# Antibody Recognition of a Mixed Aromatic and Charged Surface on an Alphaproteobacterial Cold-Shock Protein

The target was a cold-shock protein from Alphaproteobacteria, a member of a family well known for binding single-stranded nucleic acids. The site examined here posed a mixed chemical problem. Tyrosine, tryptophan, phenylalanine and proline side chains offered nonpolar surface, but arginine, glutamate and aspartate lay among them. A binder therefore had to cover the nonpolar patches without stranding charge. The binder was an antibody Fv, a paired heavy-chain and light-chain variable domain. All structures and binding effects described here were computed, and none was measured.

Target sequence: MASHHPTYRRLTGLLRLNGRSAVLETGDGELIFLVSEDDLAPFQDQQVVAEGQMAGPDRLTLTWIAPASA

Starting Fv sequence: VH: DVKLQESGGGSVKLGGSLKLSCVVSGFTFSDYFMSWVRQTPEKRLELVAVIRPGDDATYYPDNVKGRFTISRDNAENTLYLQMSSLKSEDTALYYCARYSPAGTTIAYWGQGTSVTVSS VL: DIQLTQSPASLAVSLGQRATISCRASQSLPPSEAKFMHWYQHKPGQPPKLLIKYLSTLQSGVPARFSGSGSGTDFTLNIHPVEEEDTATYYCQHQYGVRSTFGGGTKLEIK

Modelled complex:
């Protein structure tokens, strides 16, 4: 069952890119698809903080991404 | 079209206060990180404040922390910068700026509003 | 926090030639951080405009005569060939999370 409170989320995980798909692997083993118009290649294979609005049970529309060490 | 329009600049004495406004249009304001960036008389650019959507958490560099407050009113599509305890080094052109959708760059800037701090 | 020092402070370049603008970081940046170097163009009376992101990626609508590169402490913006419309001040910027540092700017004039 997907979370519905609150819709804005701040998640930490490993960013994986596969072609045009961006997936955040969280520490709990969840896979969250990241939706963005921004180029995310600079973040590939890094621990990141990703923030945004949930657009479904496993999709996050990004408002912010940064390296977790930032 | 993304538009950012600053206002509220002017002359103010040392130790004084001033509130800047930035009215925005062309995007869903409540979804974006926003910032204020200033250009000094020496033409240097300096980040002044950042505010995130949702909980409106803020970030300030040390030289303005405690004196400046960034805030937003999503119903009025307006970003604010409350400045107090103004110093001569706060004299600058103040830009309202919007980050890219994922916050990876500072993508849109306004025309700026001028602040002069004099003794 | 890093400091960015640009050189030269100003330069005049003949139309059609190459302009080279340097940005030096106060400490060496590993590749994982260096890639967050960006460049802005600022013409008087206009807002600053993002020109290059992530070291070398052109922002949409920016002509191919602009290019960026660098690593470690040394970063470069090149303009070749320069056009009259390129008269502006150019800034490097490092954005790492919420932290942003800008270079001091380089004024380019075309003769």
């Amino acid at each position: 069952m997907a979370s519905h409170h609150p819709t804005y989320r701040r998640l930490t995980g490993l960013l994986r890119l596969n072609g045009r798909s961006a997936v955040l692997e969280t520490g709990d083993g969840e896979l969250i698809f990241l939706v963005s118009e921004d180029d995310l290649a600079p973040f590939q294979d890094q621990q990141v903080v990703a923030e945004g609005q949930m657009a479904g049970p496993d999709r996050l529309t990004l408002t912010w991404i940064a390296p977790a060490s930032a | 079209d993304v538009k950012l329009q600053e206002s509220g600049g002017g002359s103010v004495k040392l130790g004084g206060s001033l509130k800047l406004s930035c009215v925005v249009s062309g995007f869903t304001f409540s979804d974006y990180f926003m910032s204020w960036v200033r250009q000094t008389p020496e033409k240097r650019l300096e980040l002044v404040a950042v505010i995130r959507p949702g909980d409106d958490a803020t970030y300030y560099p040390d030289n303005v922390k405690g004196r400046f407050t960034i805030s937003r009113d999503n119903a009025e599509n307006t970003l604010y910068l409350q400045m107090s305890s103004l110093k001569s080094e706060d004299t600058a052109l103040y830009y309202c700026a919007r980050y890219s959708p994922a916050g990876t760059t500072i993508a849109y800037w306004g025309q700026g509003t001028s602040v002069t701090v004099s003794s | 926090d890093i400091q960015l020092t640009q050189s030269p402070a100003s330069l005049a370049v003949s139309l059609g030639q190459r302009a080279t603008i340097s940005c030096r970081a106060s400490q060496s940046l590993p590749p994982s951080e260096a890639k967050f170097m960006h460049w802005y163009q600022h013409k008087p009376g206009q807002p600053p405009k993002l020109l290059i992101k992530y070291l070398s990626t052109l922002q949409s609508g920016v002509p191919a005569r602009f290019s960026g590169s660098g690593s470690g402490t040394d970063f470069t913006l090149n303009i070749h060939p320069v056009e009259e419309e390129d008269t502006a001040t150019y800034y490097c910027q490092h954005q790492y999370g919420v932290r942003s540092t800008f270079g001091g700017g380089t004024k380019l004039e075309i003769k």

Residues were numbered sequentially along each chain. In the starting model, heavy-chain Arg52 paired with target Glu51, and heavy-chain Tyr99 and light-chain Val98 covered target Trp64. The third heavy-chain loop (CDR-H3) ran past target Asp38 and Leu62, while light-chain Lys35, Phe36 and Tyr54 met target Pro42, with Phe36 also reaching Phe43 and Pro67. This design served as the first baseline.

## 1. Heavy-chain Ala102Lys

The first candidate carried Ala102Lys in CDR-H3. Ala102 lay against target Asp38 and Leu62, and its backbone hydrogen-bonded to Asp38 and Ile65. The substitution was predicted to weaken binding greatly, so the baseline stood. No reliable placement of Lys102 emerged. A long, charged side chain probably suited the space beside Leu62 poorly, despite the nearby acid.

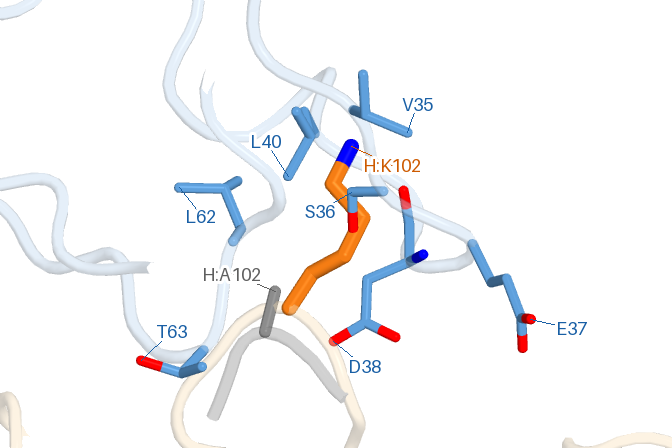
Heavy-chain Ala102Lys laid onto the earlier design's pose, near target Asp38 and Leu62 (old side chain gray, new orange, target blue). Dashes in these pictures mark polar contacts in a single prediction; a bond that most other predictions lack is treated as absent in the text.

## 2. Light-chain Tyr54Phe

Tyr54, in CDR-L2, packed against target Pro42. Tyr54Phe removed only its hydroxyl group. The calculation favored the change, and Phe54 entered the baseline. The new ring contacted both Pro42 and Phe43, which is consistent with a purely nonpolar ring suiting this nonpolar patch.

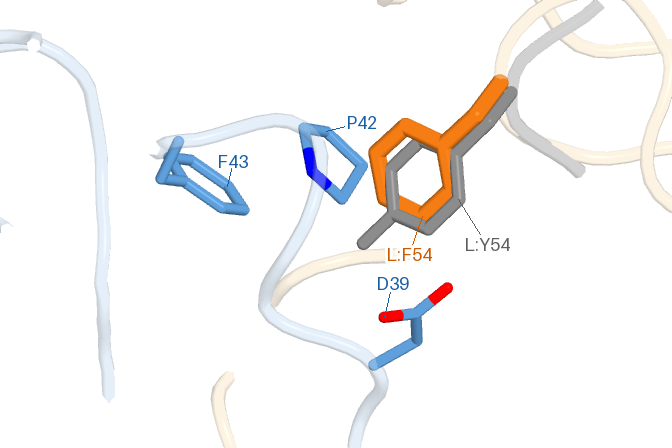
Light-chain Tyr54Phe beside target Asp39, Pro42 and Phe43.

## 3. Heavy-chain Arg52Asn

In CDR-H2, Arg52 formed a salt bridge with target Glu51 and also lay along target Arg10, a neighbor of like charge. Arg52Asn kept polarity but removed the positive charge. It was strongly disfavored by the calculation, and Arg52 was retained. The model gave no dependable position for Asn52; loss of the charge opposite Glu51 is a plausible cause.

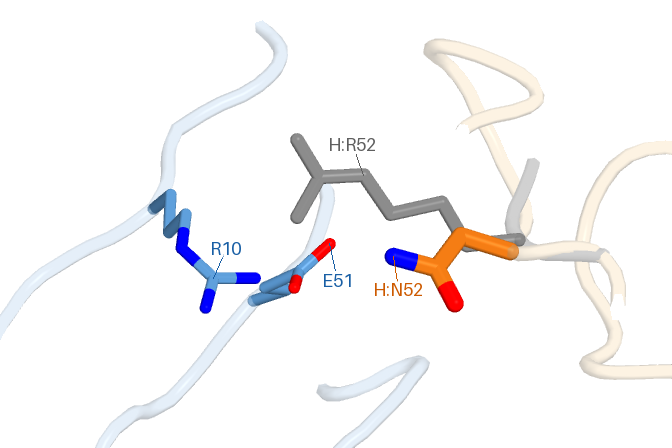
Heavy-chain Arg52Asn laid onto the earlier design's pose, with target Arg10 and Glu51.

## 4. Heavy-chain Arg52Gly and Gly103Lys with light-chain Arg99Lys

This candidate combined three substitutions. Arg52 held the Glu51 salt bridge, heavy-chain Gly103 made slight contact with target Asp38, Thr63 and Trp64, and light-chain Arg99 only grazed target Ala70. Together the changes were predicted to weaken binding severely, leaving the baseline unchanged. None of the new residues could be placed with confidence. Removal of the charge at position 52 may have contributed, but the three effects could not be separated.

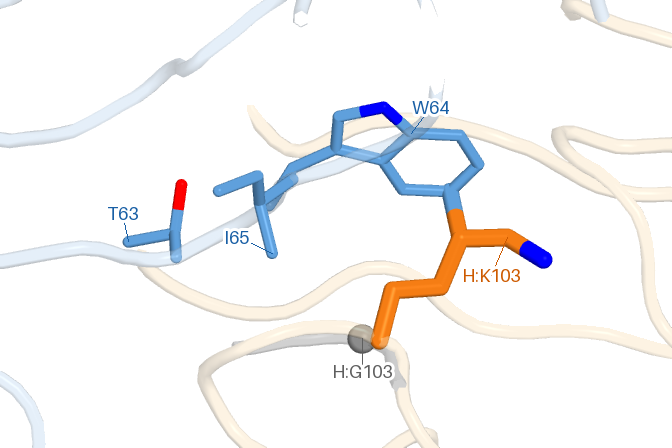
Heavy-chain Gly103Lys near target Thr63, Trp64 and Ile65.

## 5. Heavy-chain Pro101Tyr

Pro101, in CDR-H3, rested against target Glu37. Pro101Tyr replaced a compact ring with a larger aromatic one bearing a hydroxyl. The candidate fared far worse in the prediction and was set aside. Yet Tyr101 still packed against Glu37, and the backbone of heavy-chain Asp31 gained a hydrogen bond to target Thr63. The listed contacts therefore do not explain the loss, although the added bulk may have been costly.

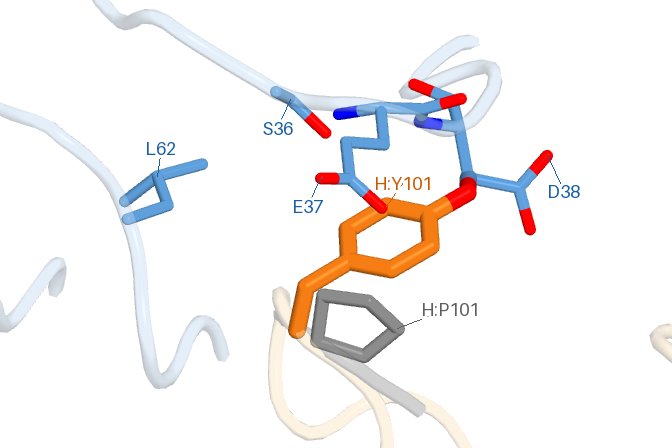
Heavy-chain Pro101Tyr near target Ser36, Glu37, Asp38 and Leu62.

## 6. Heavy-chain Thr104Ser with light-chain Ser32Asp and Phe36Leu

Heavy-chain Thr104 hydrogen-bonded to target Asp38 and packed against it and Phe43. Light-chain Ser32 lightly met target Gln46, while light-chain Phe36 covered target Phe43 and Pro67. With all three replaced, binding was predicted to weaken, and the baseline was kept. Ser104 retained only the Phe43 contact, Asp32 packed against Gln46, and Leu36 still reached Phe43 and Pro67. Heavy-chain Pro101 gained contact with Asp38, but light-chain Lys35 lost its hydrogen bond to the Pro42 backbone. Loss of polar contacts may have mattered, though no single substitution could be blamed.

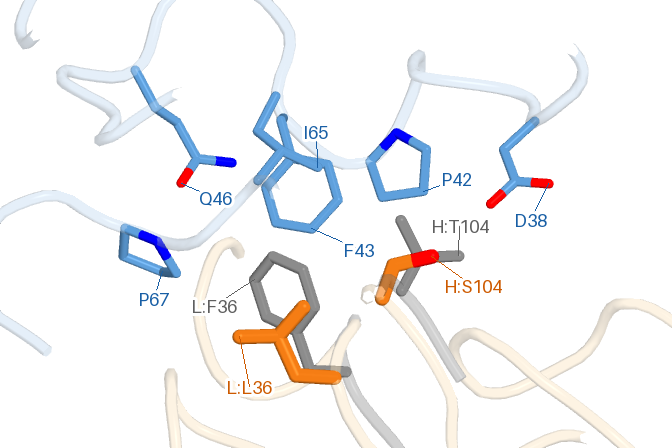
Heavy-chain Thr104Ser and light-chain Phe36Leu near target Asp38, Pro42, Phe43 and Pro67.

## 7. Light-chain Phe36Ile

Here Phe36, the CDR-L1 residue packed on target Phe43 and Pro67, was the only position changed. Phe36Ile kept a nonpolar side chain but gave up the aromatic ring. The calculation disfavored it by a large margin, and Phe36 remained. Ile36 had no trustworthy placement. The result suggests that nonpolar character alone was insufficient here, and that the flat ring contributed to the fit.

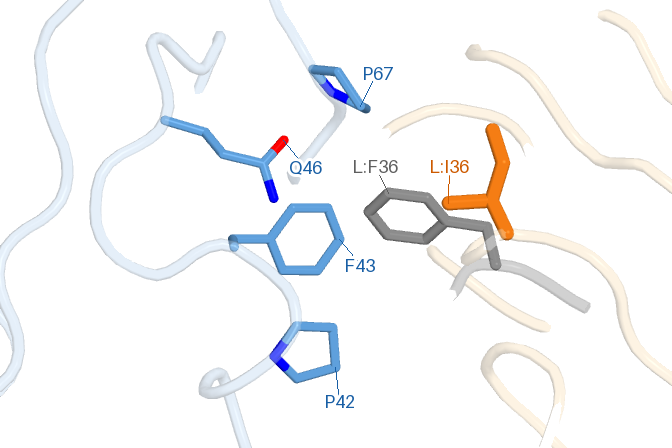
Light-chain Phe36Ile near target Pro42, Phe43, Gln46 and Pro67.

## 8. Heavy-chain Pro53Arg with light-chain Phe36Tyr and Arg99Tyr

Heavy-chain Pro53 packed against target Tyr8 from CDR-H2. Light-chain Phe36 again covered Phe43 and Pro67, and light-chain Arg99 stayed at the edge near Ala70. The triple substitution was predicted to weaken binding greatly, so none was adopted. No confident arrangement was obtained for any new side chain. Tyr36 preserved the ring but added a polar hydroxyl at a nonpolar patch, a possible penalty that could not be isolated from the other two changes.

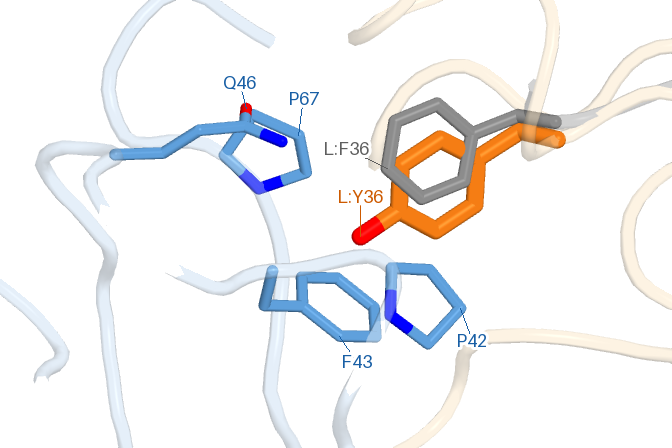
Light-chain Phe36Tyr laid onto the earlier design's pose, near target Pro42, Phe43, Gln46 and Pro67.

## 9. Heavy-chain Tyr99Leu, Gly103Ala and Thr104Asn

All three substitutions fell in CDR-H3. Tyr99 packed on target Trp64, Gly103 lightly contacted Asp38, Thr63 and Trp64, and Thr104 engaged Asp38 and Phe43. The combination was heavily disfavored by the calculation, and the baseline persisted. Leu99 still packed on Trp64, but Ala103 had no steady contact and Asn104 only skimmed Trp64, Ile65 and Ala66. Contacts from Ser100 to Asp38, Pro101 to Glu37 and Ala102 to Leu62 also disappeared, although Pro101 gained Thr63. The broad loss of contacts around Asp38 probably contributed; the individual effects remain unresolved.

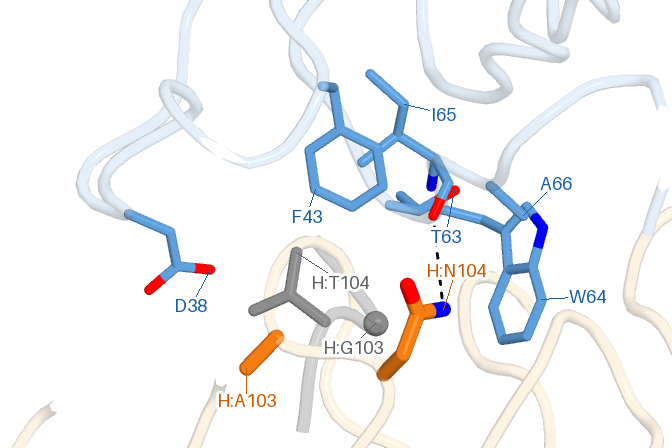
Heavy-chain Thr104Asn and Gly103Ala near target Asp38, Phe43, Thr63 and Trp64.

## 10. Heavy-chain Gly103Val

Gly103 had no side chain and only light contact with target Asp38, Thr63 and Trp64. Gly103Val, made alone, introduced a branched nonpolar group. It was predicted to weaken binding, and glycine was kept. Val103 barely met Ile65. Asp31 and Tyr32 of the heavy chain gained contacts with Thr63, but the Arg52 salt bridge to Glu51, the Ser100 hydrogen bond to Asp38 and the Pro101 contact with Glu37 were lost. Added bulk at this position probably disturbed its surroundings.

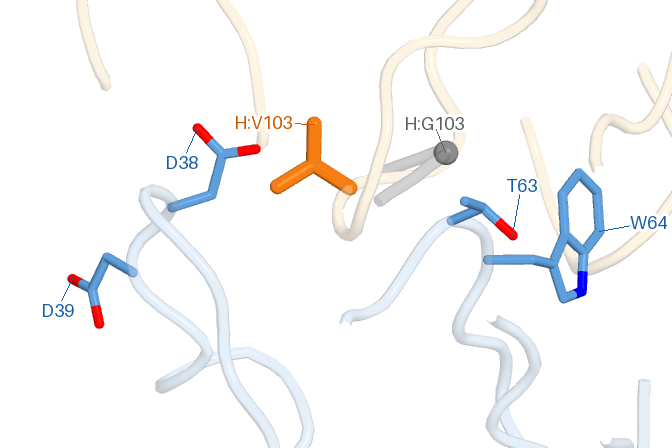
Heavy-chain Gly103Val near target Asp38, Asp39, Thr63 and Trp64.

## 11. Heavy-chain Ser100Pro with light-chain Phe36Leu and Phe54Tyr

Heavy-chain Ser100 hydrogen-bonded to target Asp38. Light-chain Phe36 packed on Phe43 and Pro67, and light-chain Phe54 on Pro42 and Phe43. This candidate altered all three, including a return to tyrosine at position 54. A large loss of binding was predicted, and the baseline was unaltered. No new residue had a reliable pose. Proline lacks a side-chain hydroxyl to replace that of Ser100, one possible factor among three inseparable changes.

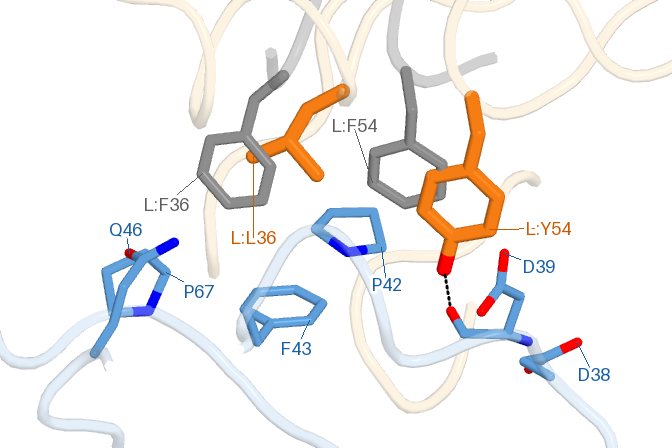
Light-chain Phe54Tyr and Phe36Leu near target Pro42, Phe43 and Pro67.

## 12. Light-chain Tyr96Val

Tyr96, in CDR-L3, packed on target Pro67 and Ala70 and hydrogen-bonded to Ser69. Tyr96Val was disfavored by the calculation, and tyrosine stayed. Val96 kept only the Pro67 contact. The smaller, nonpolar side chain could neither cover as much surface nor replace the hydrogen bond, which plausibly accounts for the result.

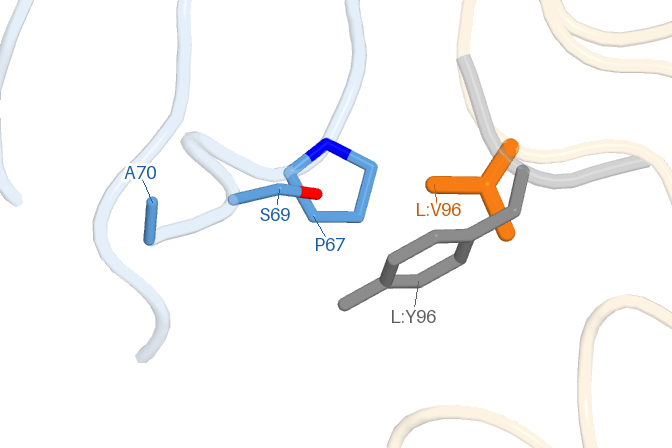
Light-chain Tyr96Val near target Pro67, Ser69 and Ala70.

## 13. Heavy-chain Pro53His and Gly103Val with light-chain Lys35Leu

Heavy-chain Pro53 packed on target Tyr8, while Gly103 passed close to Asp38, Thr63 and Trp64. The side chain of light-chain Lys35 hydrogen-bonded to the Pro42 backbone. Replacing all three was predicted to weaken binding strongly, and the baseline was maintained. The model placed none of the replacements confidently. Gly103Val had been unfavorable alone, and leucine cannot form the lysine hydrogen bond, but the shares of the loss remain unknown.

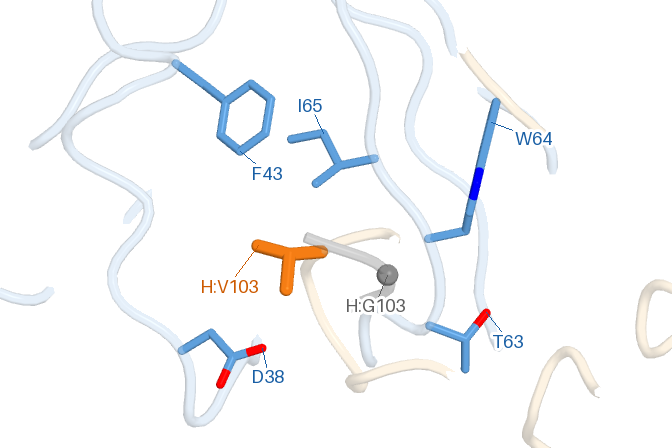
Heavy-chain Gly103Val near target Asp38, Phe43, Thr63, Trp64 and Ile65.

## 14. Heavy-chain Asp31Asn and Ala102Pro with light-chain Ser100Ala

Heavy-chain Asp31, in CDR-H1, barely met target Thr63. Ala102 packed on Asp38 and Leu62 and made backbone hydrogen bonds to Asp38 and Ile65; light-chain Ser100 had no steady contact. The combination was predicted to strengthen binding, and all three substitutions joined the baseline.

Asn31 packed on Tyr8, hydrogen-bonded to Gln53 and made a backbone hydrogen bond to Thr63. Pro102 packed on Ser36, Asp38 and Leu62 and kept its Ile65 backbone bond. Ala100 remained without contact. Elsewhere, light-chain Lys53 gained a salt bridge with Asp38 and heavy-chain Tyr32 packed on Thr63, whereas the Arg52–Glu51 salt bridge, the Ser100–Asp38 hydrogen bond and the Thr104 packing on Asp38 were lost. The new contacts of Asn31 and Pro102 may have helped, but credit could not be divided.

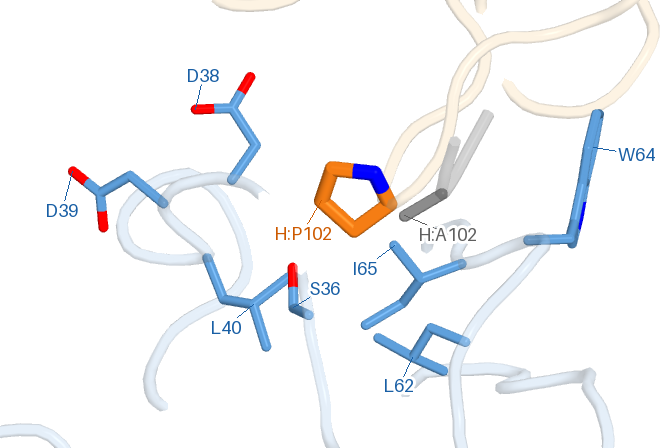
Heavy-chain Ala102Pro near target Ser36, Asp38, Leu62 and Ile65.

## 15. Heavy-chain Pro101Asn

In the updated baseline, Pro101 packed on target Thr63. Pro101Asn substituted a flexible polar side chain. Binding was predicted to weaken, and proline was retained. Asn101 made only light contact with Glu37, Asp38, Leu62 and Thr63. Although Arg52 regained its Glu51 salt bridge and Pro102 gained contacts with Thr63 and Trp64, Asn31 lost its interactions with Tyr8, Gln53 and Thr63. Those losses, with the weaker packing at position 101, may have outweighed the gains.

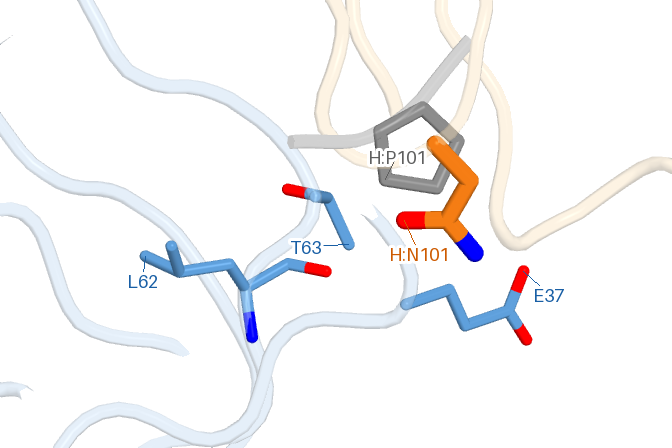
Heavy-chain Pro101Asn near target Glu37, Leu62 and Thr63.

## 16. Light-chain Val98Ala

Val98, in CDR-L3, packed on target Trp64. Val98Ala shortened this nonpolar side chain. The calculation disfavored the candidate by a wide margin, so valine remained. Ala98 scarcely reached Trp64, consistent with a loss of nonpolar coverage over the large aromatic ring.

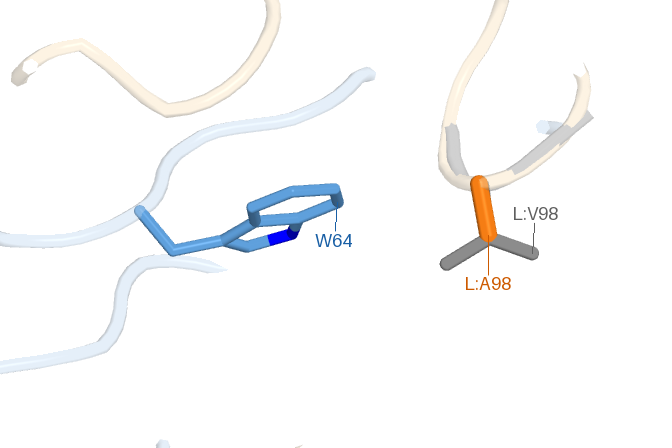
Light-chain Val98Ala beside target Trp64.

## 17. Heavy-chain Gly54Gln

Gly54, in CDR-H2, made no steady target contact. Gly54Gln added a long, uncharged polar side chain. It was predicted to strengthen binding and was carried into the baseline. Gln54 packed on target Tyr8, so the likely benefit was extra contact surface without added charge.

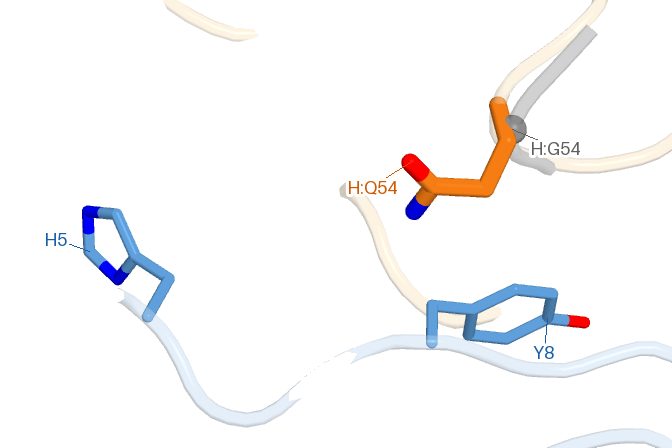
Heavy-chain Gly54Gln near target His5 and Tyr8.

## The best predicted design

The last baseline was the overall best, and was predicted to bind far more strongly than the starting Fv. It combined light-chain Tyr54Phe and Ser100Ala with heavy-chain Asp31Asn, Ala102Pro and Gly54Gln.

Final Fv sequence: VH: DVKLQESGGGSVKLGGSLKLSCVVSGFTFSNYFMSWVRQTPEKRLELVAVIRPQDDATYYPDNVKGRFTISRDNAENTLYLQMSSLKSEDTALYYCARYSPPGTTIAYWGQGTSVTVSS VL: DIQLTQSPASLAVSLGQRATISCRASQSLPPSEAKFMHWYQHKPGQPPKLLIKFLSTLQSGVPARFSGSGSGTDFTLNIHPVEEEDTATYYCQHQYGVRATFGGGTKLEIK

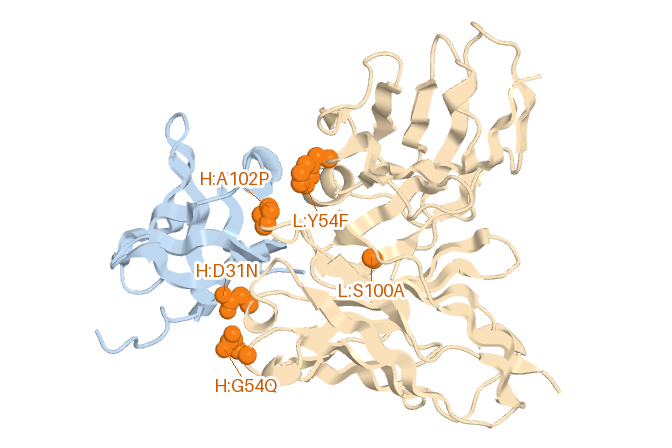
The whole final complex, with the target pale blue, the binder pale orange and side chains that differ from the start shown as orange spheres.

## What this target wants from a binder

The predictions favored nonpolar coverage supported by selected polar contacts. On the light chain, Phe36 and Phe54 suited the Pro42, Phe43 and Pro67 region. Isoleucine at position 36 was unfavorable alone; leucine and tyrosine there failed only in combinations. Val98 was needed to cover Trp64, and Tyr96 supplied both packing and a hydrogen bond near Ser69. Lys35 appeared useful beside Pro42, though its replacement was tested only alongside other changes.

On the heavy chain, a positive charge at position 52 was favored over asparagine, even though its salt bridge with Glu51 was absent from the final model. Gln54 extended the contact with Tyr8, and Asn31 probably assisted, with less certainty. In CDR-H3, the predictions favored proline at 101 and glycine at 103, and a compact nonpolar residue at 102, where proline was accepted within a favorable combination. The changes to avoid were lysine at 102, bulk at 103, a shortened side chain at light-chain 98, and loss of the aromatic ring at light-chain 36. Whether these preferences hold for real binding remains unknown.